Student: The target is a bacterial dinitrogenase iron-molybdenum cofactor biosynthesis domain-containing protein: MIIGICAKETGLNSPVADRFGRAECYVLFDTETKEARTIENTAKNSASGAGGRAVRLLDENGVSVTLAPELGPKAMDAIKAFEISAYSYGESKTVKEALENYEAGKLEEFKTNSTESHHGLRRV

The starting design is a 67-residue minibinder: SMEYAMELIEEFRHWHGKAIYYLRIVKMLDAMKAPDEIFDEYARKHMLVKRIAEYYRNEYNDFMAAQ

Folding the sequences together gives this model.
């Protein structure tokens, strides 16, 4: 599983970012290999759609969980559509702290409102 | 901007095309009475890409209404 964390600079010791869609970069942590890498946020200066573009960027990099300071309604719409789970990093100061708090079950999930319907795709 | 609107349309077309593709497979597997495991796999793929396509369509509509 790949976790994406909003960051101000490269690596696990980076301070967490103050915004999701306009974060400087994202630290991507692979929970299986225990390796981290950092990707630039190409959407940080977008005039429109920074949150949605950031979610697409995370999805393209295999992210299934993101840790963020906040999510606007458009970012939440994208998170729900791409089936990404999003958690507030709360009082965490660094990417590493946020990861540790996530793994300890201490972070609160951003909630989504959804209504699902099943179409006649199943044979019964 | 118009550039953003075009991006949303392009994303919609991409994901919508995938939704149509997977729906055709689901219908074929149903007609063949394929095992539940493979039917459910493609039904899940279809539902996911359809939801993503709908997200881009809704985003386009919202963006254009605000212009």
């Amino acid at each position: 599983m790949i976790i994406g964390i909003c960051a101000k600079e490269t690596g696990l010791n980076s301070p967490v970012a103050d915004r999701f869609g306009r974060a400087e970069c994202y630290v991507l942590f692979d929970t299986e290999t225990k390796e981290a890498r950092t990707i630039e946020n190409t959407a940080k200066n977008s005039a429109s759609g920074a949150g949605g573009r950031a979610v697409r960027l995370l999805d393209e990099n295999g992210v299934s969980v993101t840790l963020a300071p906040e999510l606007g309604p458009k970012a939440m719409d994208a998170i729900k559509a791409f089936e990404i789970s999003a958690y507030s990093y709360g009082e965490s100061k660094t990417v590493k702290e946020a990861l540790e708090n996530y793994e300890a079950g201490k972070l609160e999930e951003f909630k989504t409102n959804s209504t699902e319907s099943h179409h006649g795709l199943r044979r019964v | 901007s118009m550039e953003y609107a075009m991006e949303l349309i392009e994303e919609f077309r991409h994901w919508h095309g995938k939704a149509i593709y997977y729906l055709r497979i689901v219908k074929m597997l149903d007609a063949m009475k394929a095992p539940d495991e493979i039917f459910d796999e493609y039904a899940r793929k279809h539902m996911l890409v359809k939801r993503i396509a709908e997200y881009y369509r809704n985003e386009y509509n919202d963006f254009m209404a605000a212009q």

Where do they meet?

Tutor: The binder has two helices. Helix 1 lies against target S48, G49, R53 and R56. Helix 2 covers target A78, A81 and F82, a hydrophobic patch bordered by K74, D77 and E83. Around its connecting loop, the binder meets target L121, R122 and R123. All structures and outcomes here are computed rather than measured, and may be mistaken.

Student: Take the best design so far as the baseline. Does the binder mutation W15F make the association less stable?

Tutor: No, it is predicted to become far more stable. On helix 1, W15 only grazes target F82, whereas F15 rests against both F82 and R56. The smaller ring probably fits better between an aromatic neighbour and the arginine's long side chain. This candidate becomes the baseline.

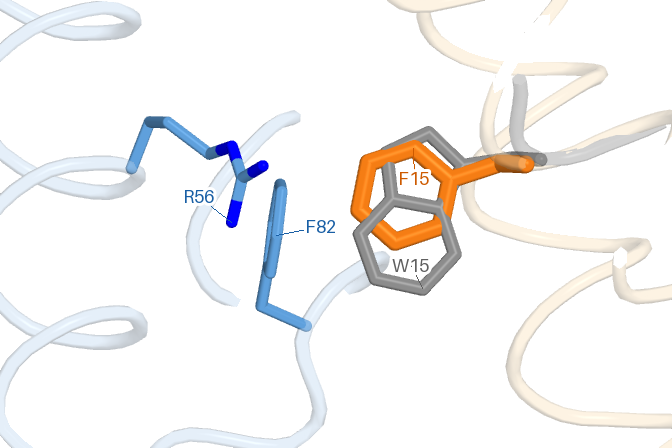
W15F beside target R56 and F82, with the old side chain gray, the new one orange and target residues blue. Here and below, any dashes link polar atoms that lie close in one sampled model; the text goes by what most predictions agree on, which may be fewer bonds.

Student: If the baseline acquires Y55F, which way does binding move?

Tutor: Downward, the prediction says. Y55 on helix 2 lies across target D77, A78, A81 and F82, and phenylalanine keeps all but F82. The hydroxyl may help position the ring, though no hydrogen-bond partner is evident. Y55 stays.

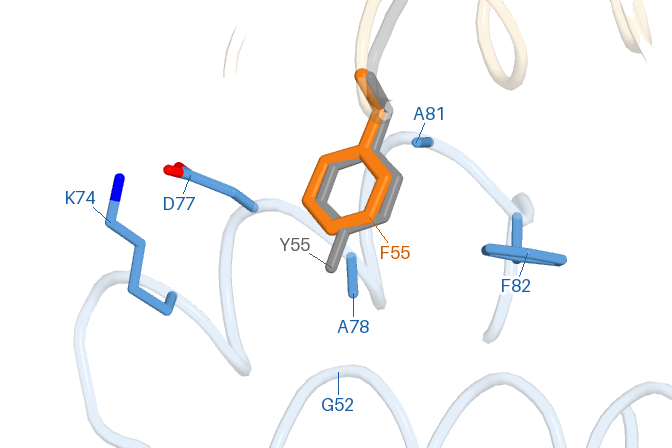
Y55F among target G52, K74, D77, A78, A81 and F82.

Student: Would ordering E59D give me a better binder?

Tutor: No, expect a worse one. E59 on helix 2 lies along target K74 and forms a salt bridge with it, despite the nearby negative charge of target D77. Aspartate keeps the bridge and avoids that repulsion, but loses the packing, and binder Y55 loses target F82. Glutamate's extra reach seems worthwhile, and it stays.

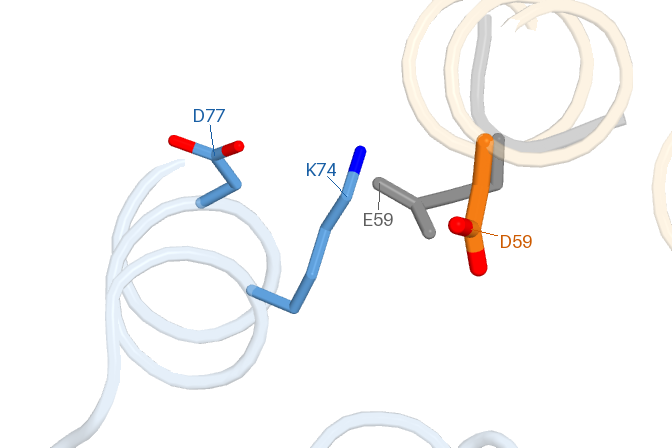
E59D near target K74 and D77.

Student: Do K33G and Y55F together make the association less stable?

Tutor: Yes, predicted stability falls. Loop position 33 has no lasting target contact with either residue, but neighbouring A34 loses its backbone hydrogen bond to target R123, perhaps because glycine loosens the loop. F55 again misses target F82. Since Y55F is unfavorable alone, the effect of K33G is unclear. Neither is kept.

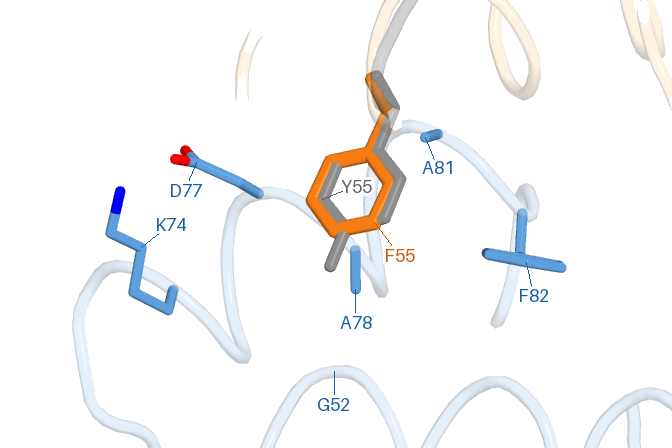
The Y55F mutation of this pair, with target G52, K74, D77, A78, A81 and F82.

Student: Suppose the baseline takes Y55K. Where does binding go?

Tutor: Sharply downward, by prediction. The candidate cannot be placed reliably on the target, so there are no new contacts to interpret. A flexible, charged chain is presumably a poor substitute for a ring covering target A78, A81 and F82, even with acidic D77 nearby. The baseline stands.

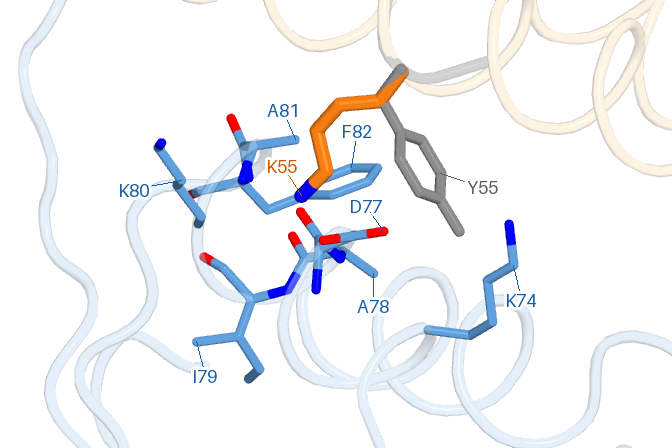
Y55K laid onto the baseline's pose, with target K74, D77, A78, I79, K80, A81 and F82.

Student: Would I get a better binder by ordering F15Y?

Tutor: No, a worse one is predicted. Tyrosine makes a hydrogen bond to target R56 but gives up phenylalanine's close fit against R56 and F82. Binder M47 gains contact with target L121, apparently too little to compensate. This spot seems to prefer a wholly nonpolar ring, and F15 stays.

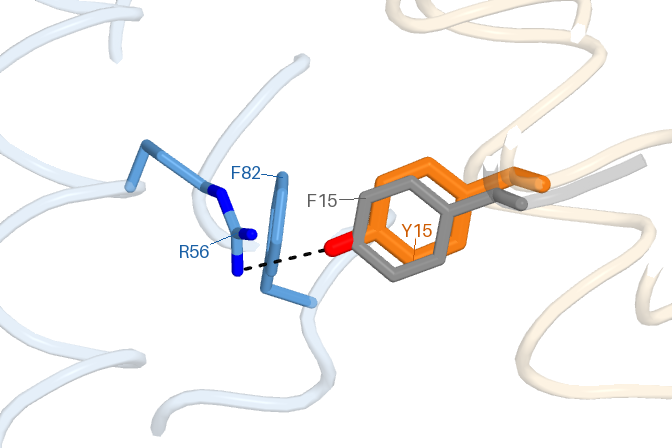
F15Y beside target R56 and F82.

Student: Does combining F15W with A34E destabilize the association?

Tutor: Yes, the modelled association is less stable. Tryptophan only brushes target R56, D59 and F82. In the binder's loop, E34 lacks the backbone hydrogen bond that A34 makes to target R123, and binder Y55 also loses target F82. This fits the earlier preference for F15, although the share due to A34E is uncertain. Both are dropped.

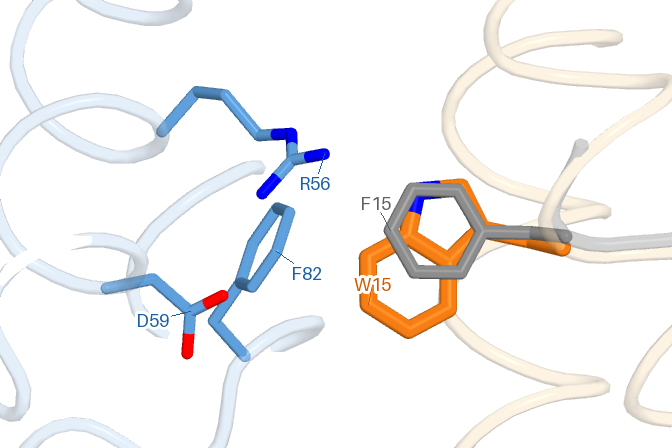
F15W with target R56, D59 and F82.

Student: With E11Q in the baseline, which direction would binding move?

Tutor: Far downward, according to the prediction. E11 on helix 1 forms a salt bridge with target R56, which glutamine hardly contacts. The two side chains are similar in size, so the charge probably matters, even though it sits near negatively charged target E60. E11 stays.

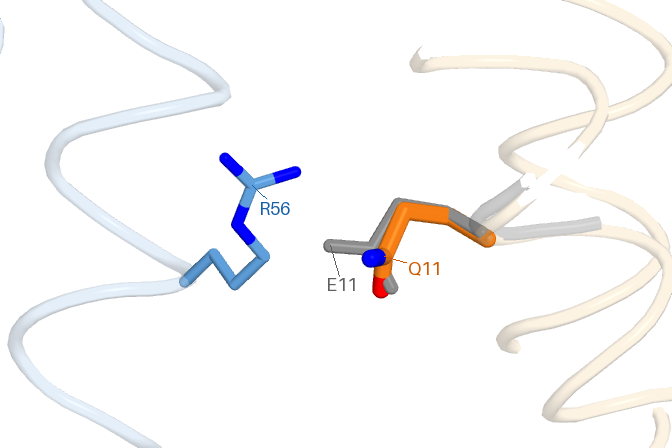
E11Q next to target R56.

Student: Would a candidate with L23V and R51Y be a better binder to order?

Tutor: No, it is expected to be far worse. In the baseline, L23 on helix 1 skims target L121, while R51 on helix 2 leans on target A81 and E83 and pairs with the latter's charge. The candidate has no dependable bound arrangement. Losing that salt bridge is a plausible cause, but the mutations cannot be separated. Neither carries forward.

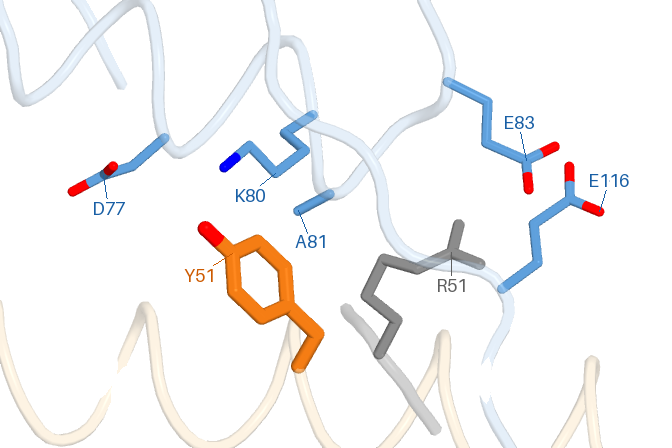
R51Y with target D77, K80, A81, E83 and E116.

Student: Does E7Y make the association less stable?

Tutor: No, it is computed to be more stable. E7 on helix 1 forms a salt bridge with target R53. Tyrosine instead lies against that arginine, while binder E3 takes over the bridge. Aromatic rings suit arginine's flat, charged end, so R53 probably benefits from having both kinds of partner. E7Y joins W15F in the baseline.

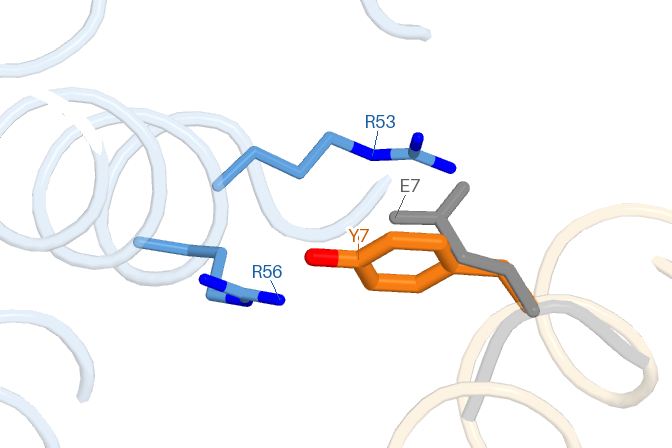
E7Y beside target R53 and R56.

Student: If that baseline acquires E11W and I52W, where does binding head?

Tutor: Steeply downward in the prediction, with no trustworthy placement on the target. E11W removes the charge that pairs with target R56, and I52W puts a bulky ring on helix 2 where isoleucine fits against target F82. Lost charge, crowding or both could be responsible. The baseline keeps E11 and I52.

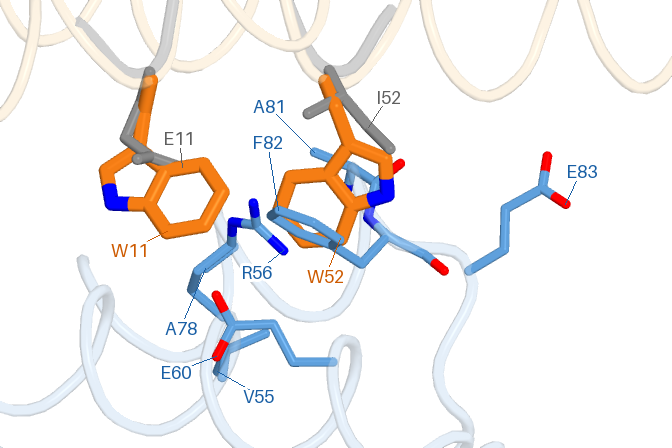
I52W and E11W laid onto the baseline's pose, with target V55, R56, E60, A78, A81, F82 and E83.

Student: Would ordering Y56H improve on the binder I have?

Tutor: No, expect a much worse binder. Histidine on helix 2 still touches target F82, as tyrosine does, but binder Y55 loses F82 and binder Y4 loses target R53. The smaller, more polar ring may support the surrounding interface less well, although these contacts only partly explain so large a drop. Y56 stays.

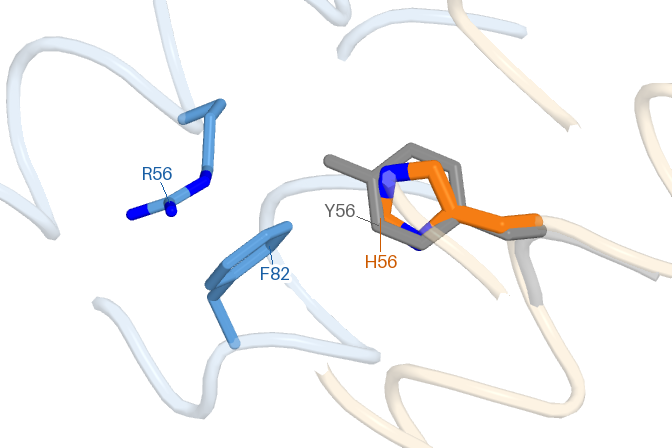
Y56H near target R56 and F82.

Student: Is the association less stable with E3I and Y4L?

Tutor: Yes, far less stable by prediction, and no convincing complex emerges. Near the start of helix 1, E3 supplies the salt bridge to target R53, and Y4 spreads over target S48, G49 and R53. The replacements offer neither a charge nor a flat ring, and either loss could matter. Both are set aside.

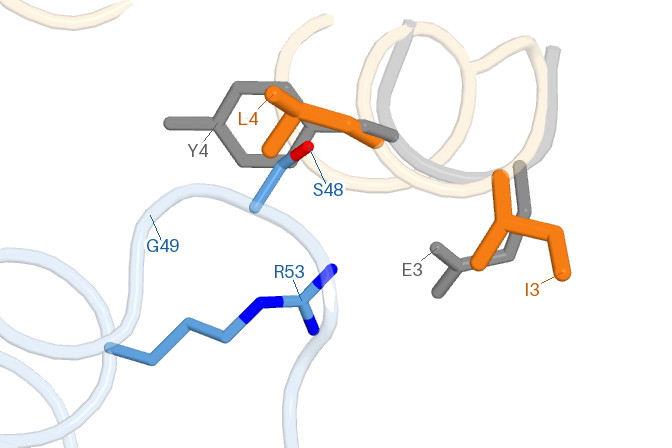
Y4L and E3I laid onto the baseline's pose, with target S48, G49 and R53.

Student: Imagine adding F39Y. Which way does binding move?

Tutor: Probably nowhere, as predicted binding stays about level. In the baseline, F39 on helix 2 rests against target R122 and R123, while tyrosine holds no consistent contact. The contacts don't explain why that loss costs so little. With no clear gain, F39 stays.

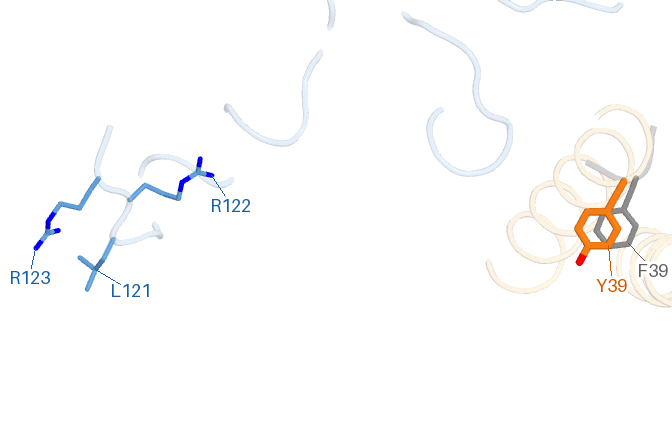
F39Y beside target L121, R122 and R123.

Student: Would ordering Y55H get me a better binder?

Tutor: No, a far worse one is predicted. Histidine keeps target D77, A78 and A81 but misses F82. Phenylalanine shows the same pattern with a milder penalty, so the contacts alone don't explain the difference. A smaller, more polar ring may cover this patch poorly. Y55 remains.

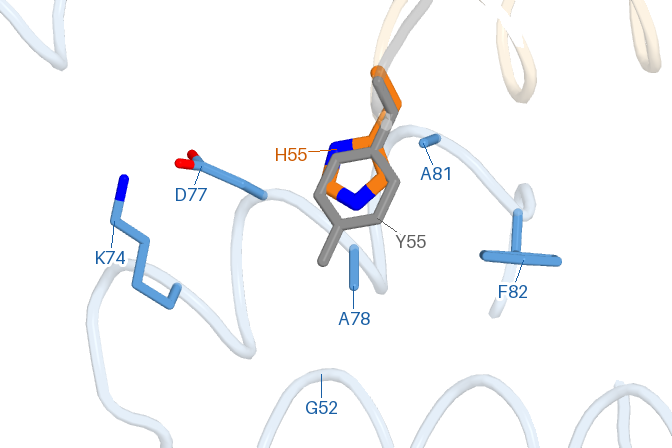
Y55H among target G52, K74, D77, A78, A81 and F82.

Student: Do D40N and R51K make the association less stable?

Tutor: No, predicted stability rises. Both sit on helix 2. D40 pairs with target R122 in the starting design but has no regular partner in the baseline, whereas N40 makes a hydrogen bond to the backbone of target R123. K51 preserves the contact with target A81 and the salt bridge to E83, though it no longer lies against E83. The new hydrogen bond may help, but neither mutation is assessed alone. Both enter the baseline.

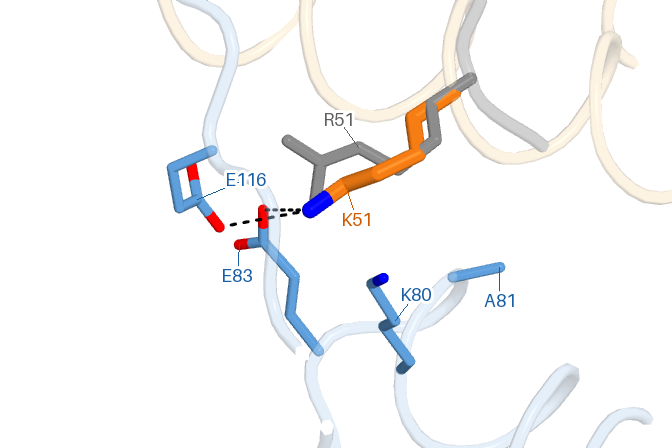
R51K with target K80, A81, E83 and E116.

Student: Which design comes out best overall?

Tutor: The one carrying E7Y, W15F, D40N and R51K, which has a confidently modelled interface and is predicted to bind far better than the start. Its sequence is: SMEYAMYLIEEFRHFHGKAIYYLRIVKMLDAMKAPDEIFNEYARKHMLVKKIAEYYRNEYNDFMAAQ

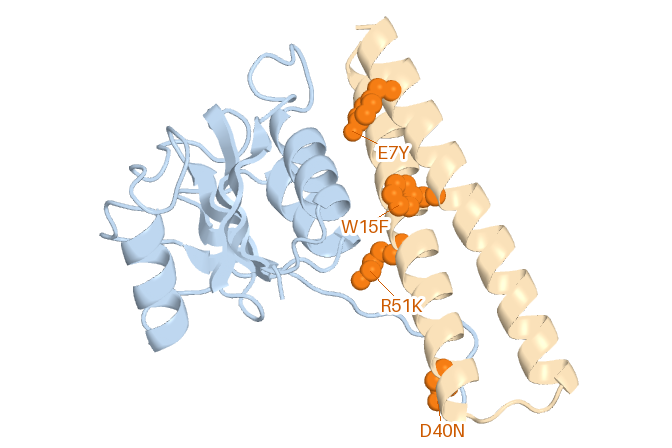
The final complex, with the target pale blue, the binder pale orange and the side chains changed by E7Y, W15F, D40N and R51K as orange spheres.

Student: So what does this target want from a binder?

Tutor: The predictions favor a hydrophobic cluster around target F82, made of binder F15, I52, Y55 and Y56. Phenylalanine suits position 15 better than tryptophan or tyrosine, while tyrosine is the best residue tried at 55 and 56. Binder Y4 and Y7 add rings against target R53.

Around that cluster they favor complementary charges: binder E3 for target R53, E11 for R56, E59 for K74, and a positive residue at 51 for E83. Single mutations support E11 and E59 most directly. The best design also holds target R123 through binder D30, A34, D36 and N40, while position 39 tolerates either ring tried.

They argue against neutralizing E11, shortening E59, or putting histidine at 55 or 56 or lysine at 55. The pairs E3I with Y4L, L23V with R51Y, and E11W with I52W are also strongly disfavored, though the blame within each pair remains open.